Mutating a minibinder against a Streptomyces calmodulin-binding protein

The target is a calmodulin-binding protein from an unclassified Streptomyces. The site considered here consists mostly of loops, with a few residues contributed by strands.

Target sequence: MWVSIGTLALTMGQSGQAGAVGDAAYFNMRDITGHNLVIEITRPEVIKEAGDIVRSGEPKVVIGRIIKRAASYNPQWDFHYNPDTISLADAAIEVCDATIPYVEDHLDEVGGPFLPGLYGCPWTGRLTAEVTPR

Starting design, a helical minibinder of 70 residues: QLSLSEILKKYVRYMLQNYSDEELKKNIDSPEFERELLEKAGISQKEWDKVMSDEKLRASYELYKKIIKQ

Modelled complex:
Amino acid sequence: MWVSIGTLALTMGQSGQAGAVGDAAYFNMRDITGHNLVIEITRPEVIKEAGDIVRSGEPKVVIGRIIKRAASYNPQWDFHYNPDTISLADAAIEVCDATIPYVEDHLDEVGGPFLPGLYGCPWTGRLTAEVTPR
Amino acid sequence: QLSLSEILKKYVRYMLQNYSDEELKKNIDSPEFERELLEKAGISQKEWDKVMSDEKLRASYELYKKIIKQ
Repeated sequence: MWVSIGTLALTMGQSGQAGAVGDAAYFNMRDITGHNLVIEITRPEVIKEAGDIVRSGEPKVVIGRIIKRAASYNPQWDFHYNPDTISLADAAIEVCDATIPYVEDHLDEVGGPFLPGLYGCPWTGRLTAEVTPR
Repeated sequence: QLSLSEILKKYVRYMLQNYSDEELKKNIDSPEFERELLEKAGISQKEWDKVMSDEKLRASYELYKKIIKQ
């Protein structure tokens, strides 16, 4: 039996839940390793920017500060990005570049010489869709 | 001699490794703090001026400052 990984993506493309004061929005980020990390965003202007990027396909780097604790919307990862710290940029300094699984495998090192300040900015990461978290 | 991108990386790495969020929020826009940080990181003002003249590198650094000040 073939189970489509893209089933959630079809429902994701119809979500319009962003925009209310105090409401968060959720976006999928996929990197070159083919892994996915859900990005929660709380600031309304960043939510709008993320939605525009998903619709346009414009490649922007996701920058945020890592929390070394699982979030319910990322059950396979032991970290998530702090939703209040998300920024989107054309380029980022390589000091924060790491793939999703590399961060997971080196999580105890994050915030020292590796990913100082807890900043993550995977250069190959792309916002692929707005999602509805479980 | 380091490339401009490597100079910026050196500065940002030193800053994030050696100062708390509170110290950075308080001081990140201070010219005196910047001069002290350049000295401690071993970056000349001439080198730093070249980094800040590069539009993409300056924009990347300004983004770090924006996040820090949130």

All structures and effects on binding described here come from computational prediction, not from laboratory measurement. Each mutant is made from, and compared with, the best design so far, called the baseline.

1. Y64W is predicted to be a large improvement on the starting design and becomes the baseline. With tyrosine at this position in helix 5, the binder cannot be placed reliably on the target. Tryptophan packs against target I93, C96 and Y119 and forms a hydrogen bond to the backbone of target E94. Its indole offers both a broad nonpolar face and an NH donor, a combination that plausibly anchors the binder among these loops.

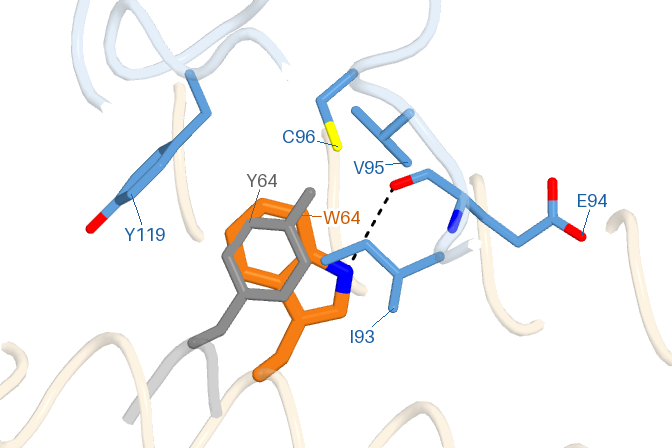
Y64W, with the old side chain in gray, the new one in orange, and target I93, E94, V95, C96 and Y119 in blue. These views use one predicted model apiece and draw its polar contacts as dashes; the description keeps to bonds found in a majority of the models.

2. The binder bearing Q17M outperforms the baseline in predicted binding, and the mutation is kept. In helix 1, glutamine only grazes target G112, P113 and P116, whereas methionine settles against G112 and P113. A flexible nonpolar chain probably suits this glycine and proline surface better than an amide does.

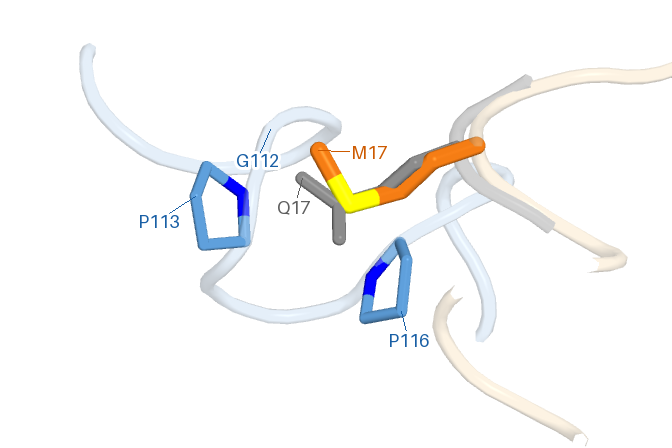
Q17M beside target G112, P113 and P116.

3. Y11F leaves computed binding flat and is not adopted. Neither ring at this helix 1 position keeps contact with the target, so the hydroxyl seems to add little.

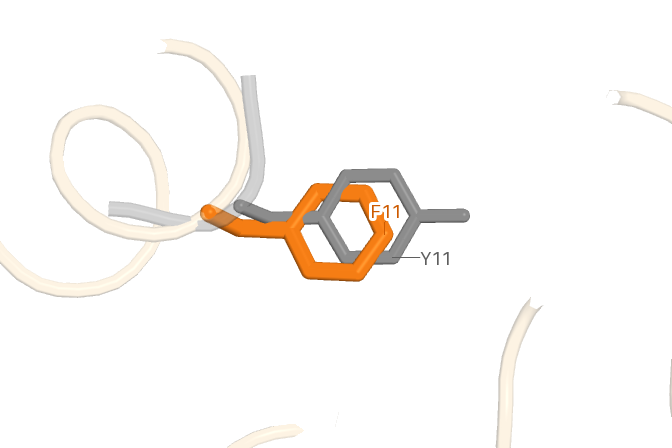
Y11F, with no target residue near enough to show.

4. Benchmarked against the baseline, V12A/I67L ranks far lower for predicted binding and is dropped. Binder residue 12, in helix 1, shifts from target V95 to I93, which binder L8 now also meets. Residue 67, in helix 5, keeps target Y119 but loses I63. Two hydrophobic contacts disappear together, so this mutant alone cannot apportion the cost.

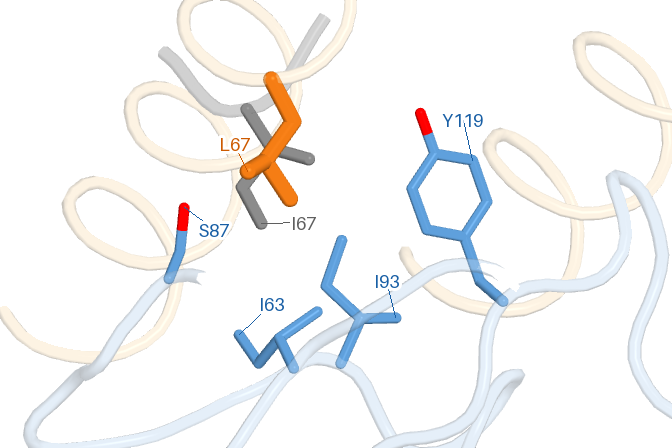
I67L among target I63, S87, I93 and Y119.

5. V12A alone would seem to leave modelled affinity lower, so valine stays. Alanine touches both target V95 and I93, while binder L8 gains target I93 and binder I67 gains target S87. However, binder Q70 loses its hydrogen bond to S87. The shorter side chain may let the whole binder settle slightly differently.

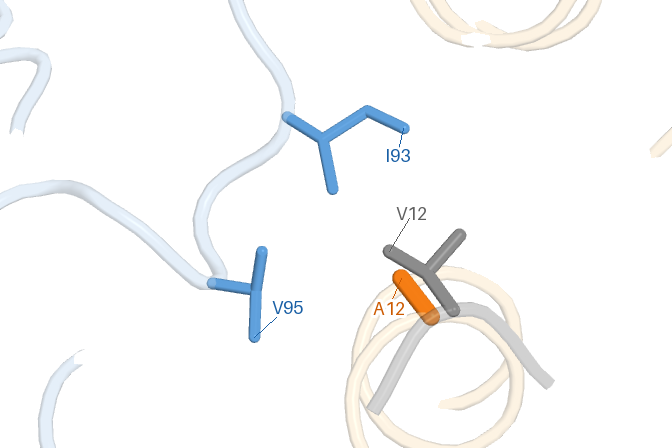
V12A beside target I93 and V95.

6. With L63W/I67V included, the binder is expected to underperform the baseline, and both helix 5 mutations are discarded. Binder L63 rests on target A89 and I93; tryptophan keeps A89 but exchanges I93 for I63, S87 and L88. Valine at 67 retains target Y119 and loses I63, while binder L8 and V12 pick up target I93. A wider spread of contacts need not mean a better fit.

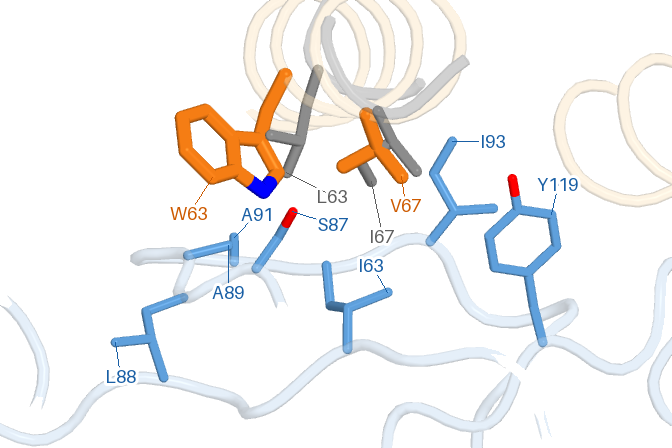
L63W/I67V among target I63, S87, L88, A89, I93 and Y119.

7. L16M/D21W is predicted to be a severe regression and is rejected. In the baseline, binder L16 in helix 1 lies against target P116 and Y119, and binder D21 in helix 2 forms a salt bridge with target R65. The mutant has no dependable bound arrangement. Tryptophan cannot replace the negative charge, although its effect is not isolated here.

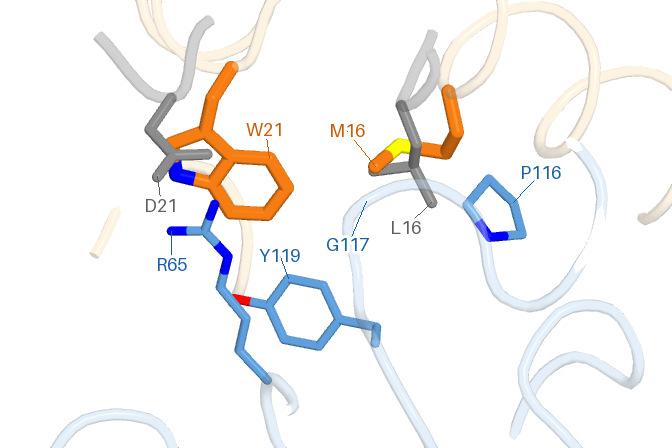
L16M/D21W near target R65, P116, G117 and Y119.

8. The binder bearing L63Y/Q70S falls far short of the baseline in modelled binding and is set aside. Tyrosine keeps target A89 and hydrogen-bonds to the L88 backbone, but leaves I93. In the binder's terminal loop, Q70 hydrogen-bonds to target R43 and S87, whereas serine, presumably too short, only brushes R43. Binder I67 gains target S87, and binder V12 loses target V95. Either mutation could be responsible.

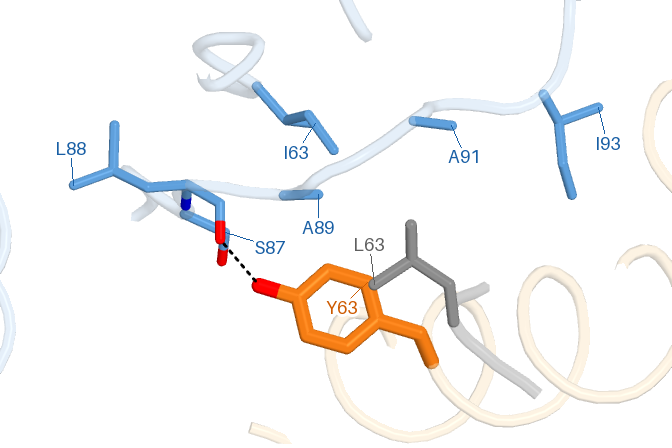
L63Y among target I63, S87, L88, A89 and I93.

9. L16M/Q70M sends predicted binding sharply down, and the baseline stands. Methionine at 16 still meets target P116 and Y119, and binder L8 gains target I93. Methionine at 70 lacks glutamine's amide and merely skims target R43 and S87. The lost hydrogen bonds are the conspicuous change, but that does not establish them as the cause.

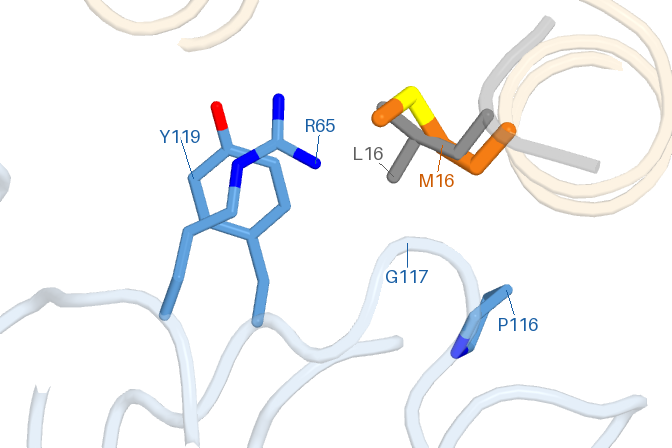
L16M near target R65, P116, G117 and Y119.

10. Set against the baseline, L63V ranks about equally for computed binding, and leucine stays. Valine preserves the packing with target A89 and I93, so a smaller aliphatic side chain appears sufficient.

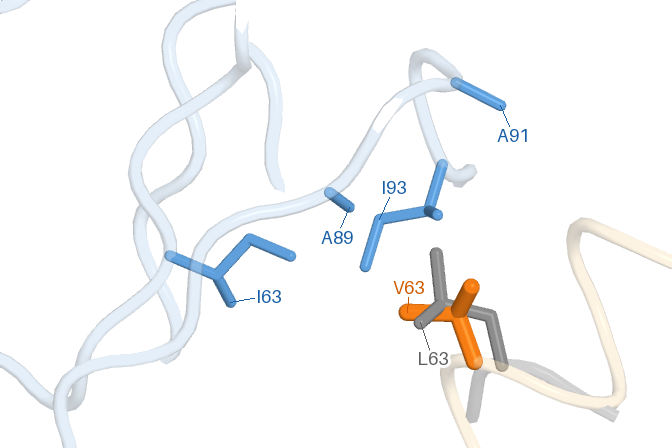
L63V beside target I63, A89, A91 and I93.

11. V12A/S60N appears to lower predicted affinity and is not kept. In helix 5, binder S60 lies at the fringe of target I93 and E94, while asparagine packs against I93. Binder A12 and L8 also meet I93, but residue 12 loses target V95. The added contacts apparently fail to make up for removing valine.

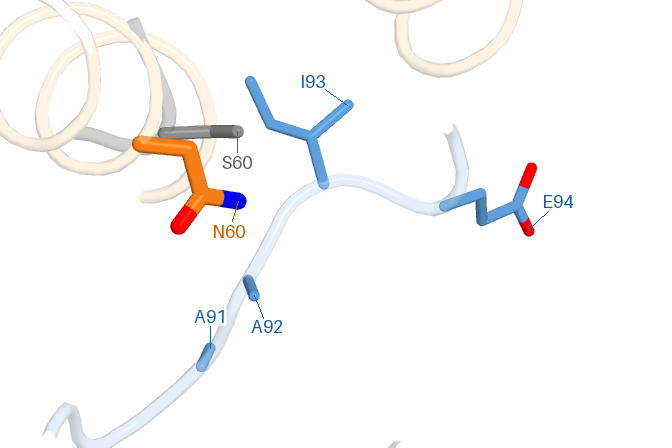
S60N beside target A91, A92, I93 and E94.

12. With L16M as its only new mutation, the binder is expected to trail the baseline by a wide margin, so leucine is retained. Methionine keeps target P116 and Y119, binder L8 and V12 gain target I93, and binder I68 gains Y119. These contacts do not explain the loss, though leucine's branched, less flexible shape may fit better. L16M could thus account for much of the decline in mutants 7 and 9.

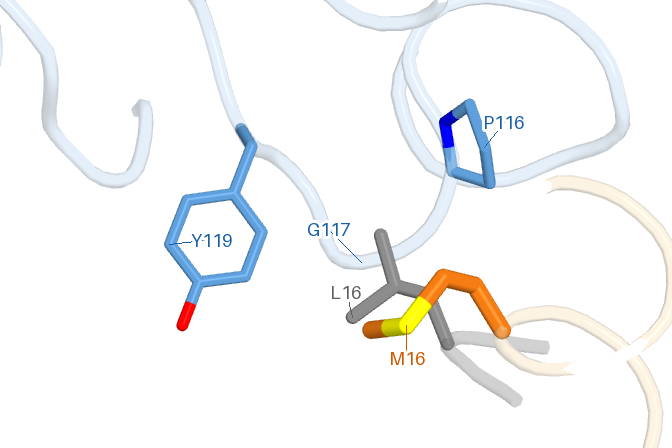
L16M beside target P116, G117 and Y119.

13. E47Q/I67L is a predicted improvement, and both mutations enter the baseline. Binder residue 47, in helix 4, loses its charge and has no lasting target contact in either form. Leucine at 67 keeps target I63 and gives up Y119, the reverse of its behavior in mutant 4. Reaching I63 may therefore matter more, but neither mutation is tested alone, so the credit belongs to the pair.

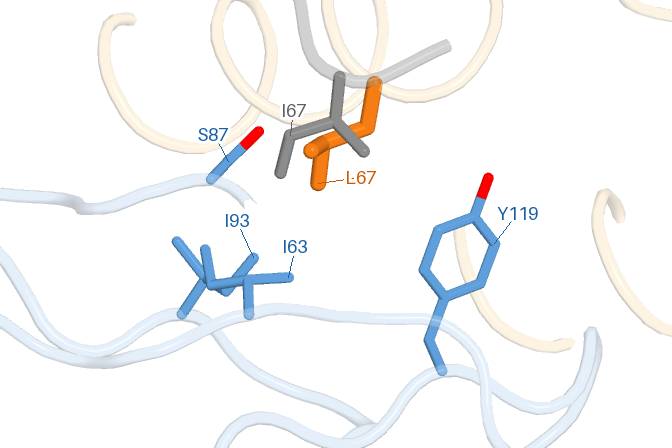
I67L among target I63, S87, I93 and Y119.

14. The binder bearing K56R is predicted to perform like the baseline, which is unchanged. Both side chains are positively charged, and neither engages the target steadily from this helix 5 position.

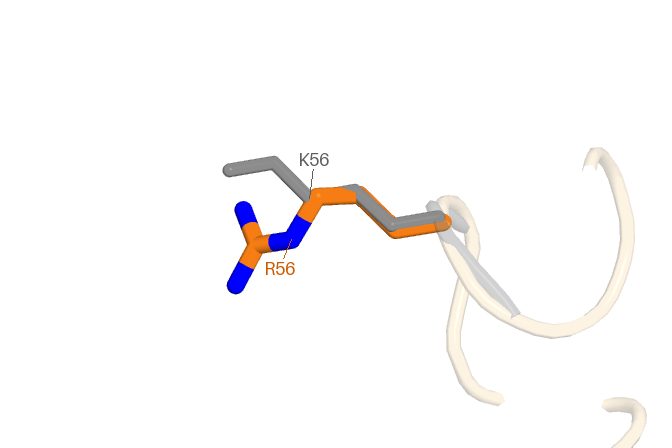
K56R, with no target residue close enough to draw.

15. S3T/K56R leaves modelled binding flat and is not carried forward. Binder residue 3, in a loop, makes no persistent contact as serine or threonine. Arginine now just reaches target E94, apparently too loosely for the opposite charges to help.

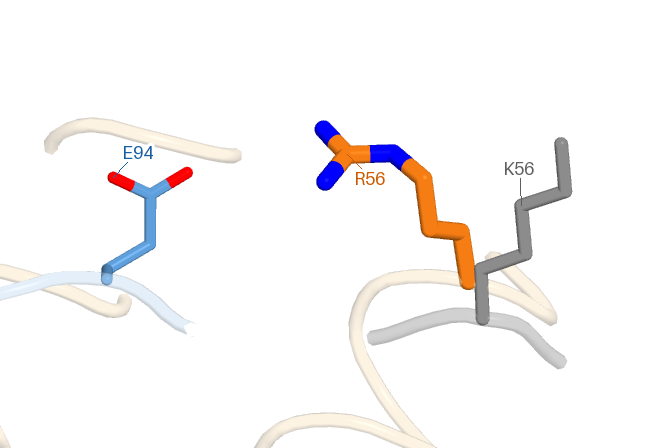
K56R near target E94.

16. Compared with the baseline, R13K ranks about the same for predicted binding and is not adopted. In helix 1, arginine lightly touches target V95, P113 and P116, while lysine packs against P113. Binder S5 loses its hydrogen bond to target E94, so gain and loss may cancel.

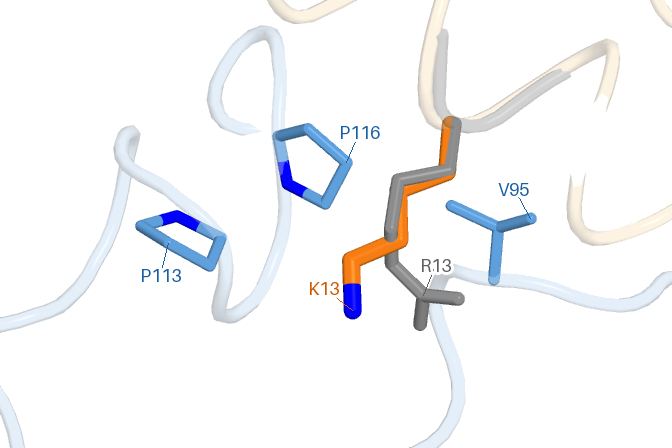
R13K beside target V95, P113 and P116.

17. V12A, made on the present baseline, would seem to leave computed affinity lower and is again rejected. Alanine scarcely reaches target V95, and the hydrogen bond from binder S5 to target E94 is lost. Valine's bulk probably helps to seat helix 1.

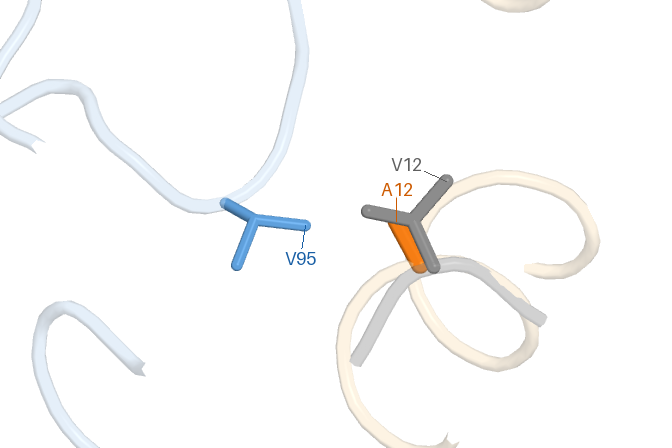
V12A beside target V95.

18. With P31E included, the binder is expected to track the baseline closely, and proline stays. This helix 3 position has no stable target contact before or after, so the new charge has no evident partner there.

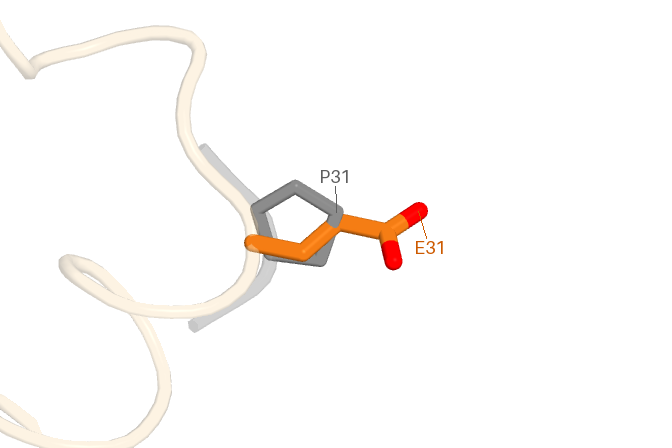
P31E, with no target residue within drawing range.

The best design is mutant 13, which carries Q17M/E47Q/Y64W/I67L. It has a confidently modelled interface and is predicted to bind far better than the starting design.

Final sequence: QLSLSEILKKYVRYMLMNYSDEELKKNIDSPEFERELLEKAGISQKQWDKVMSDEKLRASYELWKKLIKQ

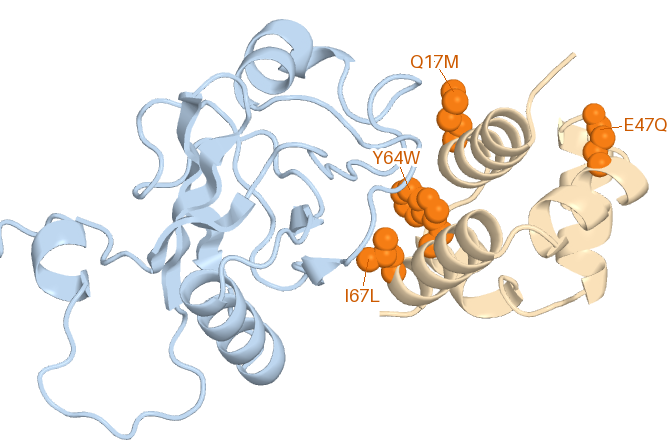
The final complex, with the target in pale blue, the binder in pale orange, and side chains that differ from the start as orange spheres.

For this target, the predictions favor hydrophobic packing from two binder helices. Helix 5 calls above all for tryptophan at 64, against target I93, C96 and Y119. Beside it, leucine or valine at 63 covers target I93, and leucine at 67, favored in company with E47Q, meets target I63. Helix 1 does best with valine at 12 on target V95, leucine at 16 on target P116 and Y119, and methionine at 17 on target G112 and P113.

Polar residues complete the modelled interface, although their individual worth is not isolated. Binder S5 hydrogen-bonds to target E94, binder K9 lies along target E94 and V95, binder D21 pairs with target R65, and binder Q70 hydrogen-bonds to target R43 and S87.

The predictions disfavor alanine at binder position 12 and, strongly, methionine at 16. Aromatic residues at 63, valine at 67 and replacement of D21 or Q70 also warrant caution, though only on the evidence of double mutants. The substitutions tried at peripheral binder positions 3, 11, 13, 31 and 56 offer no predicted gain.